A loop phenylalanine, flanked by a lysine and a glycine, marks this binding site on the Enterococcus DUF961 domain-containing protein. Neighbouring strands and loops complete the surface facing the binder, an antibody Fv.

Target sequence: MDYLKLKPKETFGTLSFVGKPIKGAEYMQGSGQDRKHVGNYVRMLSSRQAETLEFIVDPRINLSEFKFGDVVTIEDVKAEPMVEATRNGAIKGWRLFVQSIKKGNA

Starting Fv: VH: QVQLVQSGAEVKKPGASVKVSCKASGYNITKYFTNWMRQAPGQGLEWMGWIYPPIGFIKYADKFQGRVTFTLDTSISTAYMELSRLRSDDTAVYYCARIDSDTAALDYWGQGTLVTVSS VL: DVVMTQSPLSLPVTLGQPASISCRSSQSFESDDYDVYLHWYLQKPGQSPQLLIYKISNRFSGVPDRFSGSGSGTDFTLKISRVEAEDVGVYYCMQMTDLPYTFGQGTKLEIK

A model of the two together, with the target as the first chain:
């Protein structure tokens, strides 16, 4: 899998939780009966990007304890390009995978 | 109890500036979003932006970018909204409100501040 | 910007009868799997807005159970099972899913 490793603080600044999945906000990989639940989408407000971004967190992370506005820290951020299904393979955007997310003081 | 108390009504000439205050009590203003809205006479509500101290984040709605400034004086638990280069269509009641983390909604609002811009 | 469109804009109701207010968004909110930050406010005459319903269907503290909210996707509804005199005012839906946050135009509920 080709991806960019990002430095969280330098890329995103301070992050705040601004959305959680209720159910089924799942990122799945694979096809047919071999599809796997690989992560859950979470929405974060990034001070440096000045926008809301979606991250994909490990599905074992309990997101039910996060509330709107909670300051969070993230680690091991990997950006995977989302490419057009064209011969040119143009990049449409990025999937942001995160291995850990914790409540924290910035 | 949570309360937001705003400064009194103001009358301004076009081209002037106005600074509206919003004093919070019953909670720590440095832990919450403070939002600003306005409502022209007989019209609906319009979101102007927010200030969020925990991450040092200020967002202005694009319509007001370059004319509005949000500030905070934590020593007196007071948020401010300053709107410059006033026009007659800026005549409105201006509201502050906070976002509650449990509801993710604007749960408490100030009483409103009427700003009248006339020649 | 997400445009929130309410209907009706004027709602005369007889005391004790039900009322229903529609709010439609210009973009679909992902309602199956996410919290949808769609809220309802009441602005009584001469007052600031007050929160009624948050996250589509949750009544705020102190709101009578005659108020209910529902909906998904682009279509959201506020219902009052039996209108009382204290329910007079302008009702707003608001989305807080995408910046900038936006309100519907308001629905003025009056007793006829």
């Amino acid at each position: 899998m080709d991806y960019l490793k990002l430095k969280p603080k330098e890329t995103f600044g301070t992050l705040s939780f601004v959305g959680k999945p209720i159910k089924g906000a799942e990122y799945m990989q694979g096809s047919g009966q071999d599809r796997k639940h690989v992560g859950n989408y979470v929405r974060m407000l990034s001070s440096r990007q000045a926008e809301t971004l979606e991250f994909i967190v490990d599905p074992r992370i309990n997101l039910s304890e996060f509330k709107f506005g909670d300051v969070v820290t993230i680690e091991d951020v990997k950006a995977e390009p989302m490419v057009e299904a064209t011969r040119n393979g143009a990049i449409k955007g990025w999937r942001l995978f995160v291995q850990s997310i914790k409540k924290g003081n910035a | 109890q949570v309360q937001l108390v705003q400064s009194g009504a103001e009358v301004k000439k076009p081209g002037a500036s106005v600074k509206v205050s919003c004093k919070a009590s019953g909670y720590n203003i440095t832990k919450y979003f403070t939002n600003w809205m306005r409502q022209a006479p007989g019209q609906g509500l319009e979101w102007m932006g927010w200030i969020y101290p925990p991450i040092g984040f200020i967002k202005y709605a694009d319509k007001f970018q370059g004319r509005v400034t949000f500030t905070l004086d934590t020593s007196i638990s007071t948020a401010y909204m300053e709107l410059s280069r006033l026009r007659s269509d800026d005549t409105a009641v201006y509201y502050c409100a906070r976002i509650d983390s449990d509801t993710a909604a604007l749960d408490y609002w100030g009483q409103g501040t009427l700003v009248t811009v006339s020649s | 910007d997400v445009v929130m469109t309410q209907s009706p804009l004027s709602l005369p109701v007889t005391l004790g009868q039900p009322a229903s207010i529609s709010c439609r968004s210009s973009q679909s909110f992902e309602s199956d799997d996410y919290d949808v930050y769609l809220h309802w406010y009441l602005q009584k005459p001469g007052q600031s807005p007050q929160l009624l319903i948050y996250k589509i269907s949750n009544r705020f503290s102190g709101v009578p159970d005659r108020f209910s909210g529902s909906g998904s996707g682009t279509d959201f509804t506020l219902k009052i099972s039996r209108v009382e005199a204290e329910d007079v005012g302008v009702y707003y839906c608001m989305q807080m899913t995408d910046l900038p946050y936006t309100f519907g135009q308001g629905t003025k509920l009056e007793i006829k």

All structures and binding changes here are computed, not measured. Numbering runs sequentially along each chain, without an antibody scheme. Each design is built on and compared with the best so far, the incumbent.

## Design 1

Heavy-chain Ser101→Tyr/light-chain Asp35→Met replaces a serine grazing target Lys67 and Phe68 and an aspartate hydrogen-bonded, backbone to backbone, with target Lys20. The pair is predicted to underperform the starting Fv. No reliable pose emerges to explain why.

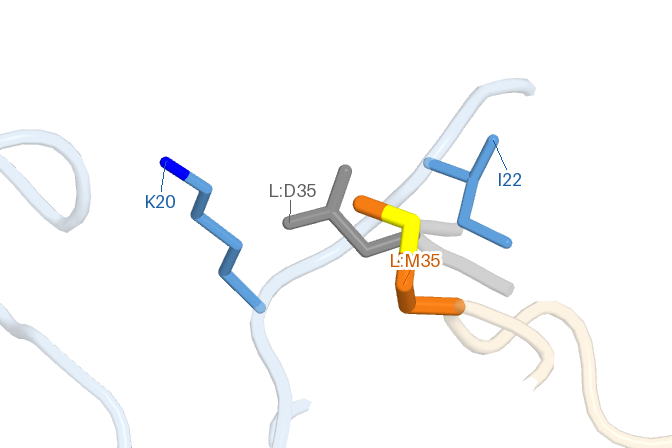
Light-chain Asp35→Met near target Lys20 and Ile22, with the old side chain gray, the new orange and target residues blue. The close-ups each come from a single predicted structure, whose polar contacts are dashed; the discussion ignores those that don't recur across predictions.

## Design 2

Light-chain Glu30→Pro/Met96→Ile changes CDR-L1 and CDR-L3 residues that lack consistent target contact. According to the prediction, the Fv holds the target better, and this becomes the incumbent. Ile96 packs against target Phe68, and heavy-chain Phe57 gains target Ser47. Extra hydrophobic packing plausibly helps, though neither substitution is tested alone.

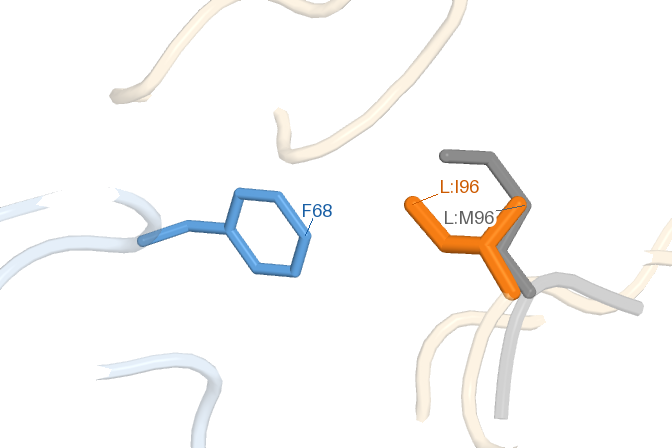
Light-chain Met96→Ile beside target Phe68.

## Design 3

Light-chain Asp33→Thr alters a CDR-L1 residue that brushes target Ile22. The computed verdict is neutral for binding, so Asp33 stays. Threonine makes a backbone hydrogen bond with Ile22 and touches target Ala25, without evident benefit.

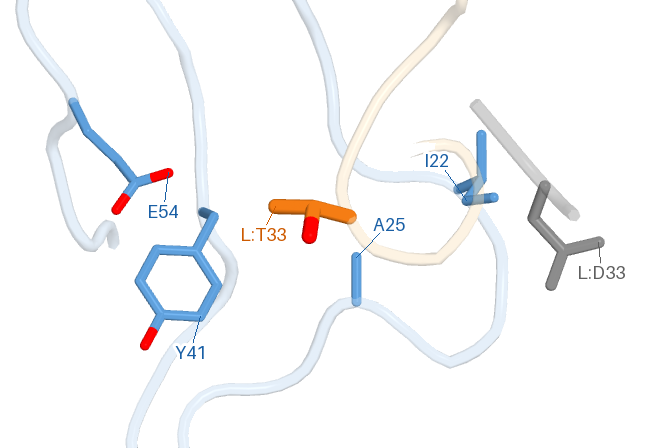
Light-chain Asp33→Thr near target Ile22 and Ala25, with the old binder laid onto the new pose.

## Design 4

Light-chain Tyr34→His swaps a ring resting on target Ile22. The target is expected to be bound about as well as by the incumbent, which stays. Histidine makes no lasting contact, suggesting that the tyrosine's packing contributes little.

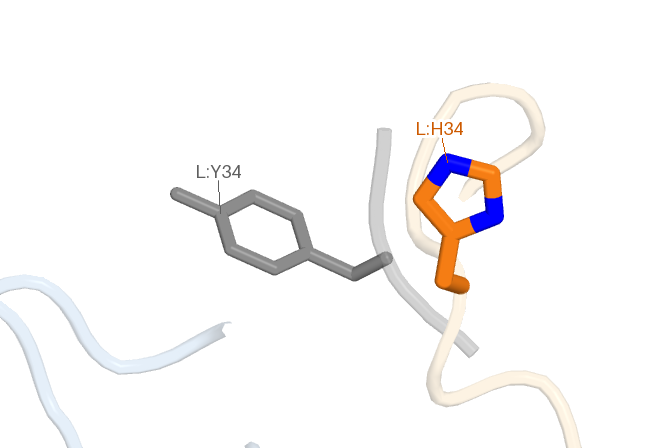
Light-chain Tyr34→His, with the old binder laid onto the new pose.

## Design 5

Heavy-chain Ile99→Leu accompanies light-chain Pro30→Asp/Ser31→Asp/Tyr34→Phe. Ile99 contacts target Phe68 and Tyr34 target Ile22, while the other two lack stable partners. Predicted affinity decreases, and the set is dropped. Leu99 keeps Phe68, Phe34 shifts to target Lys20, and Asp31 skims target Ile22 and Lys23. No single cause stands out.

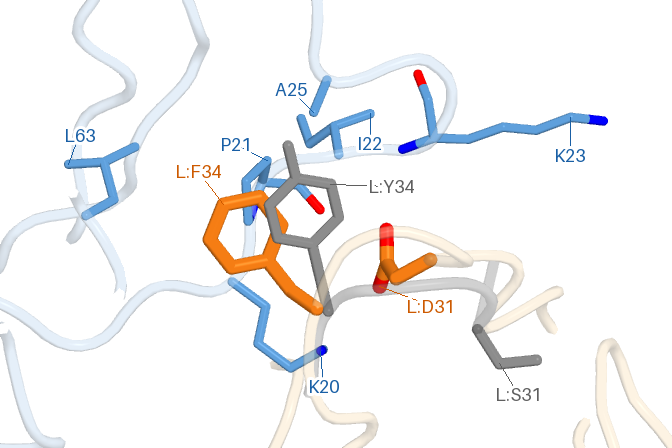
Light-chain Tyr34→Phe/Ser31→Asp near target Lys20, Ile22 and Lys23.

## Design 6

Heavy-chain Phe57→Leu trims a CDR-H2 residue lying against target Leu45, Ser47 and Ala50. In the model it outperforms the incumbent and replaces it. Leucine keeps all three contacts, so a smaller aliphatic group may simply fit better. Elsewhere, heavy-chain Tyr52 gains a hydrogen bond to target Ser16, light-chain Tyr34 gains one to the target Val42 backbone, and light-chain Pro30 meets target Arg43.

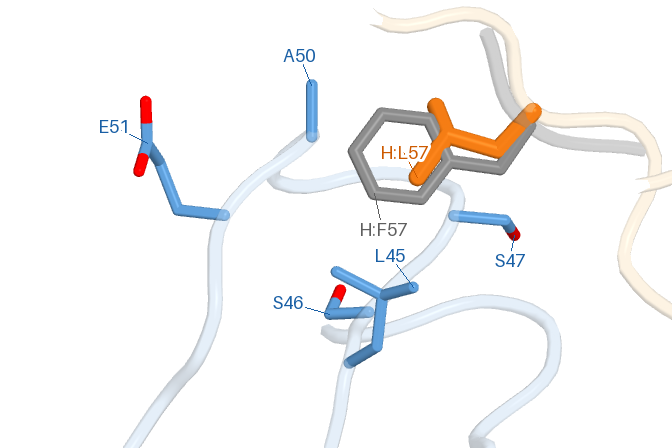
Heavy-chain Phe57→Leu beside target Leu45, Ser47 and Ala50.

## Design 7

Heavy-chain Ile55→Glu puts a charge where CDR-H2 covers target Thr14, Ser16, Leu45 and Ser47. The prediction makes the Fv far worse at holding the target, so Ile55 stays. There is no dependable pose, but burying a carboxylate against this uncharged patch is probably costly.

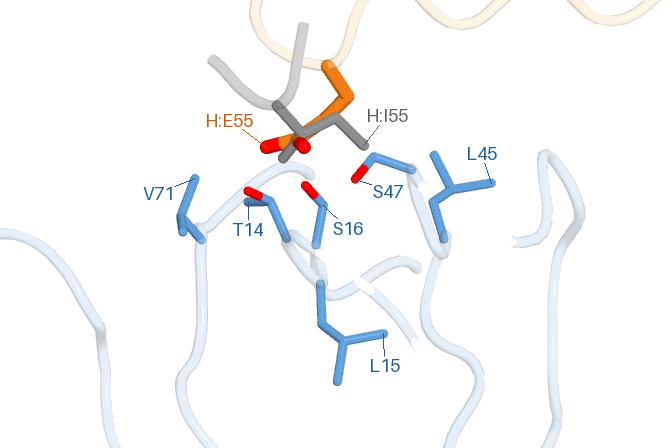
Heavy-chain Ile55→Glu among target Thr14, Ser16, Leu45 and Ser47.

## Design 8

Light-chain Phe29→Tyr/Tyr34→Gly/Thr97→Asn/Asp98→Glu spans two loops. Phe29 has no regular partner, whereas Tyr34 now contacts target Gly19, Tyr41, Val42, Arg43 and Glu54. Thr97 hydrogen-bonds to Arg43 through its backbone, and Asp98 forms a salt bridge with it. The set is computed to stabilize binding and is carried forward.

Tyr29 and light-chain Pro30 now pack on target Ile22, light-chain Asp35 on target Gly19, and heavy-chain Asp102 on target Lys67. Asn97 keeps the backbone bond, but Gly34 and Glu98 hardly reach the target, and hydrogen bonds to target Ser16 and Ile22 disappear. Glycine may let CDR-L1 settle around Ile22, although credit belongs to the whole set.

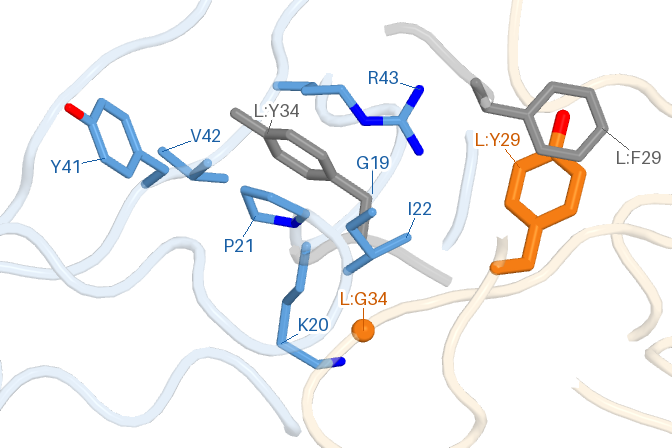
Light-chain Tyr34→Gly/Phe29→Tyr near target Gly19, Ile22, Tyr41 and Arg43.

## Design 9

Heavy-chain Tyr52→Leu removes a CDR-H2 residue that lies on target Gly69 and hydrogen-bonds to its backbone. The target is expected to be bound worse than by the incumbent. Leucine scarcely reaches Gly69, and heavy-chain Ile55 loses target Ser16 and Leu45. Tyrosine's length and hydroxyl probably help anchor this loop.

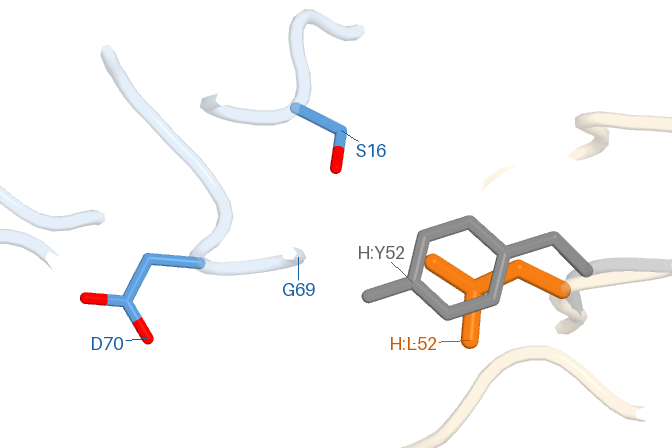
Heavy-chain Tyr52→Leu near target Ser16, Gly69 and Asp70.

## Design 10

Heavy-chain Asp102→Gln neutralizes the CDR-H3 salt-bridge partner of target Lys67. Modelled affinity is roughly maintained, and the incumbent stays. Glutamine still leans on Lys67, so the charge pairing appears dispensable.

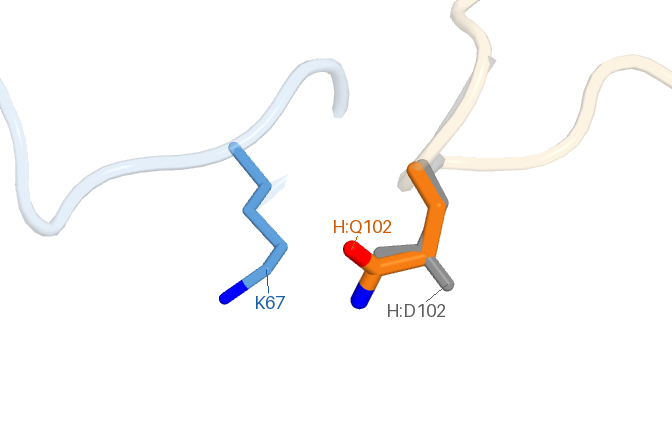
Heavy-chain Asp102→Gln beside target Lys67.

## Design 11

Light-chain Pro30→Asp, now alone, replaces a proline touching target Ile22 and Lys23. It is predicted to outperform the incumbent and is kept. Aspartate only grazes those residues, but light-chain Ser31 gains packing on Ile22, and the light-chain Asp33 backbone bonds to target Lys20. Releasing proline's constraint may help these neighbours settle. In Design 5, the accompanying substitutions or the different loop sequence may have masked this effect.

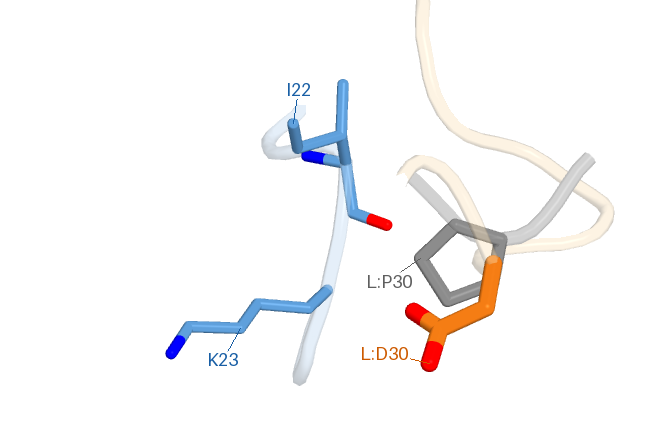
Light-chain Pro30→Asp near target Ile22 and Lys23.

## Design 12

Light-chain Tyr29→Phe takes the hydroxyl off a ring packed against target Ile22. According to the prediction, the Fv holds the target less well, so Tyr29 stays. Phenylalanine makes only glancing contact, and light-chain Asp35 and Tyr37 lose hydrogen bonds to the backbone of target Lys20 and Val18, respectively. The hydroxyl may help position the whole loop.

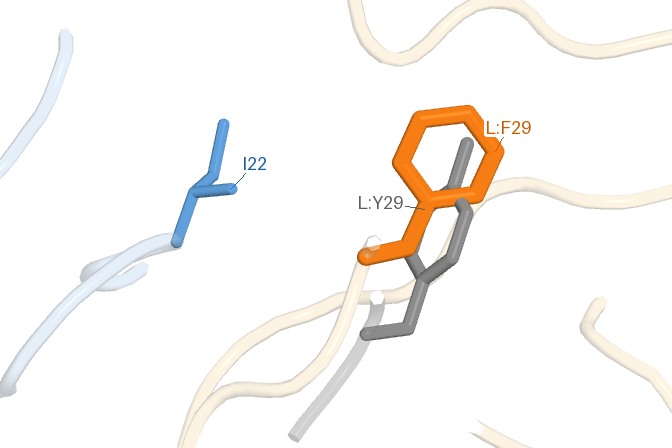
Light-chain Tyr29→Phe beside target Ile22.

## Design 13

Heavy-chain Lys59→Leu/Ile99→Leu/Ser101→Asp joins light-chain Tyr37→Trp. Lys59 and Tyr37 hydrogen-bond to the backbone of target Ala50 and Val18, respectively. Ile99 and Tyr37 press on target Phe68, which Ser101 brushes. The computed verdict is strongly destabilizing, and the set is dropped. Packing on Phe68 survives, but both hydrogen bonds vanish and Asp101 approaches target Asp70. Lost bonds and like-charge repulsion could each contribute.

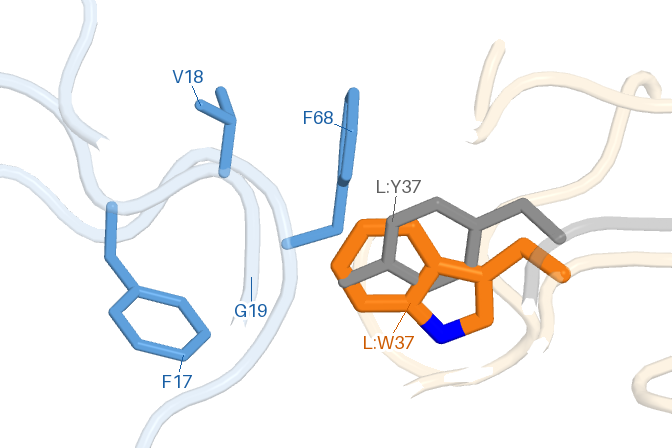
Light-chain Tyr37→Trp near target Val18, Gly19 and Phe68.

## Design 14

Heavy-chain Leu57→Tyr puts a ring where leucine touches target Ala50. The target is expected to be bound less well than by the incumbent. Tyrosine reaches target Ser47 and bonds to the Ala50 backbone, while heavy-chain Lys59 loses its own bond there. Leucine is thus preferred to both aromatics tried, perhaps because of its size.

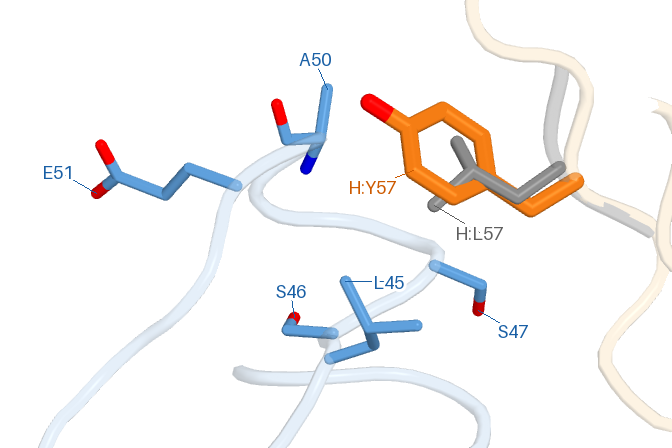
Heavy-chain Leu57→Tyr beside target Leu45, Ser47 and Ala50.

## Design 15

Light-chain Asp33→Ala/Gly34→Tyr/Asp35→Ile/Asn97→Leu replaces two aspartates hydrogen-bonded to target Lys20, a glycine skimming that loop, and an asparagine whose backbone bonds to target Arg43. Predicted affinity decreases, so the incumbent stands. All those bonds disappear, Ile35 finds no partner, and several CDR-L1 contacts with target Ile22 lapse. New packing, such as Leu97 on Arg43, apparently cannot compensate.

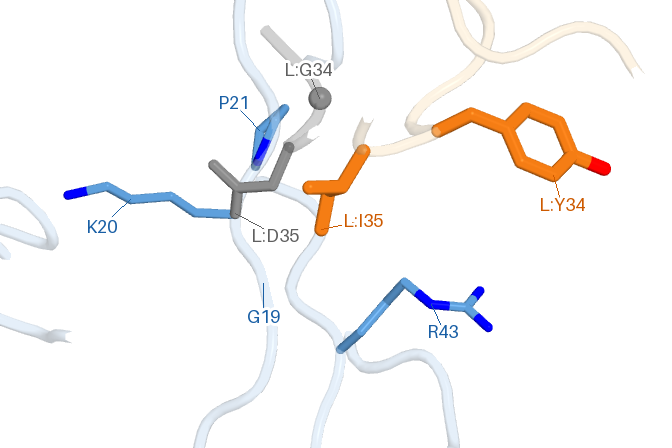
Light-chain Asp35→Ile/Gly34→Tyr near target Gly19, Lys20 and Pro21, with the old binder laid onto the new pose.

## Design 16

Heavy-chain Phe33→Tyr/light-chain Asp35→Asn alters a CDR-H1 ring touching target Leu45 and Phe68, and the aspartate engaging target Gly19 and Lys20. In the model the pair underperforms the incumbent. Tyr33 loses Leu45, while Asn35 keeps its side-chain bond to Lys20 but loses the backbone pairing. Either loss could matter.

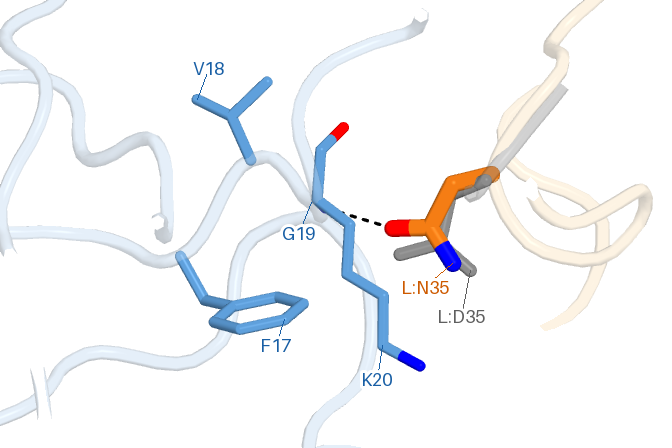
Light-chain Asp35→Asn near target Gly19 and Lys20.

## Design 17

Heavy-chain Ile55→His comes with light-chain Asp35→Gln/Tyr37→Met/Glu98→Asp. Ile55 covers target Thr14, Ser16 and Leu45, Asp35 and Tyr37 bond to the target backbone, and Glu98 now forms a salt bridge with target Arg43. The Fv is predicted to hold the target far less well, and the set is dropped. Without a trustworthy pose the cause is unresolved, though Design 7 also suggests that polarity suits position 55 poorly.

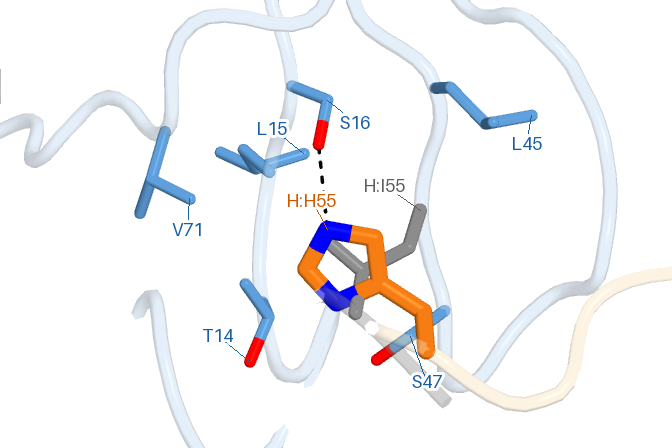
Heavy-chain Ile55→His among target Thr14, Ser16 and Leu45.

## Design 18

Light-chain Glu98→Trp replaces the CDR-L3 salt-bridge partner of target Arg43. The substitution is computed to destabilize binding, so Glu98 stays. Tryptophan settles on target Ile22, which light-chain Gln27 no longer contacts. Even with a new salt bridge between light-chain Asp35 and target Lys20, this seems a poor trade for the Arg43 pairing.

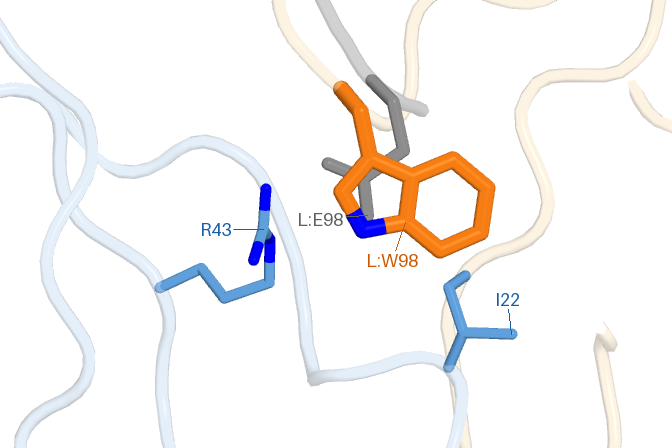
Light-chain Glu98→Trp near target Ile22 and Arg43.

## What the target wants

The best overall is Design 11, with a confidently modelled interface and far better predicted binding than the start. It carries heavy-chain Phe57→Leu and light-chain Phe29→Tyr/Glu30→Asp/Tyr34→Gly/Met96→Ile/Thr97→Asn/Asp98→Glu.

Final Fv: VH: QVQLVQSGAEVKKPGASVKVSCKASGYNITKYFTNWMRQAPGQGLEWMGWIYPPIGLIKYADKFQGRVTFTLDTSISTAYMELSRLRSDDTAVYYCARIDSDTAALDYWGQGTLVTVSS VL: DVVMTQSPLSLPVTLGQPASISCRSSQSYDSDDGDVYLHWYLQKPGQSPQLLIYKISNRFSGVPDRFSGSGSGTDFTLKISRVEAEDVGVYYCMQINELPYTFGQGTKLEIK

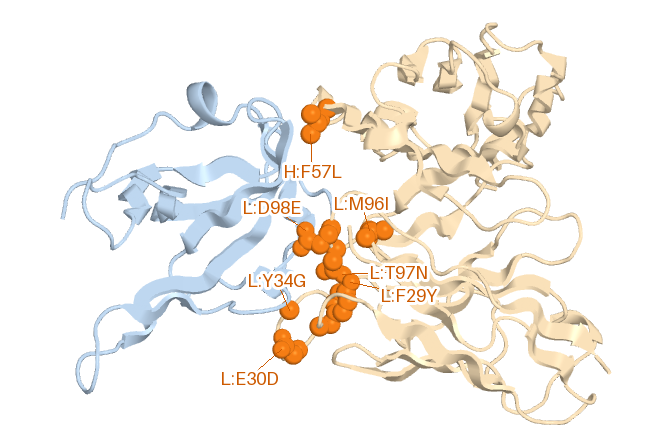
The whole final complex, with the target pale blue, the binder pale orange and side chains that differ from the start as orange spheres.

The predictions favor a hydrophobic surround for target Phe68, supplied by heavy-chain Phe33, Ile99 and Ala104 and light-chain Tyr37 and Ile96. Around target Leu45 and Ala50, they favor aliphatic heavy-chain Ile55 and Leu57 alongside Trp50.

They also favor side chains that hydrogen-bond to the target's backbone: heavy-chain Tyr52 and Lys59, and light-chain Asp35 and Tyr37. The light chain fares best with Tyr29 on target Ile22, a CDR-L1 containing Asp30 and Gly34, and an acidic residue at 98 facing target Arg43. Heavy-chain 102 and light-chain 33 tolerate the neutral polar replacements tried.

On these predictions, avoid charge at heavy-chain 55, aromatics at heavy-chain 57, and trading hydrogen bonds for hydrophobic bulk. An acid near target Asp70 is also suspect, though it is tested only in combination.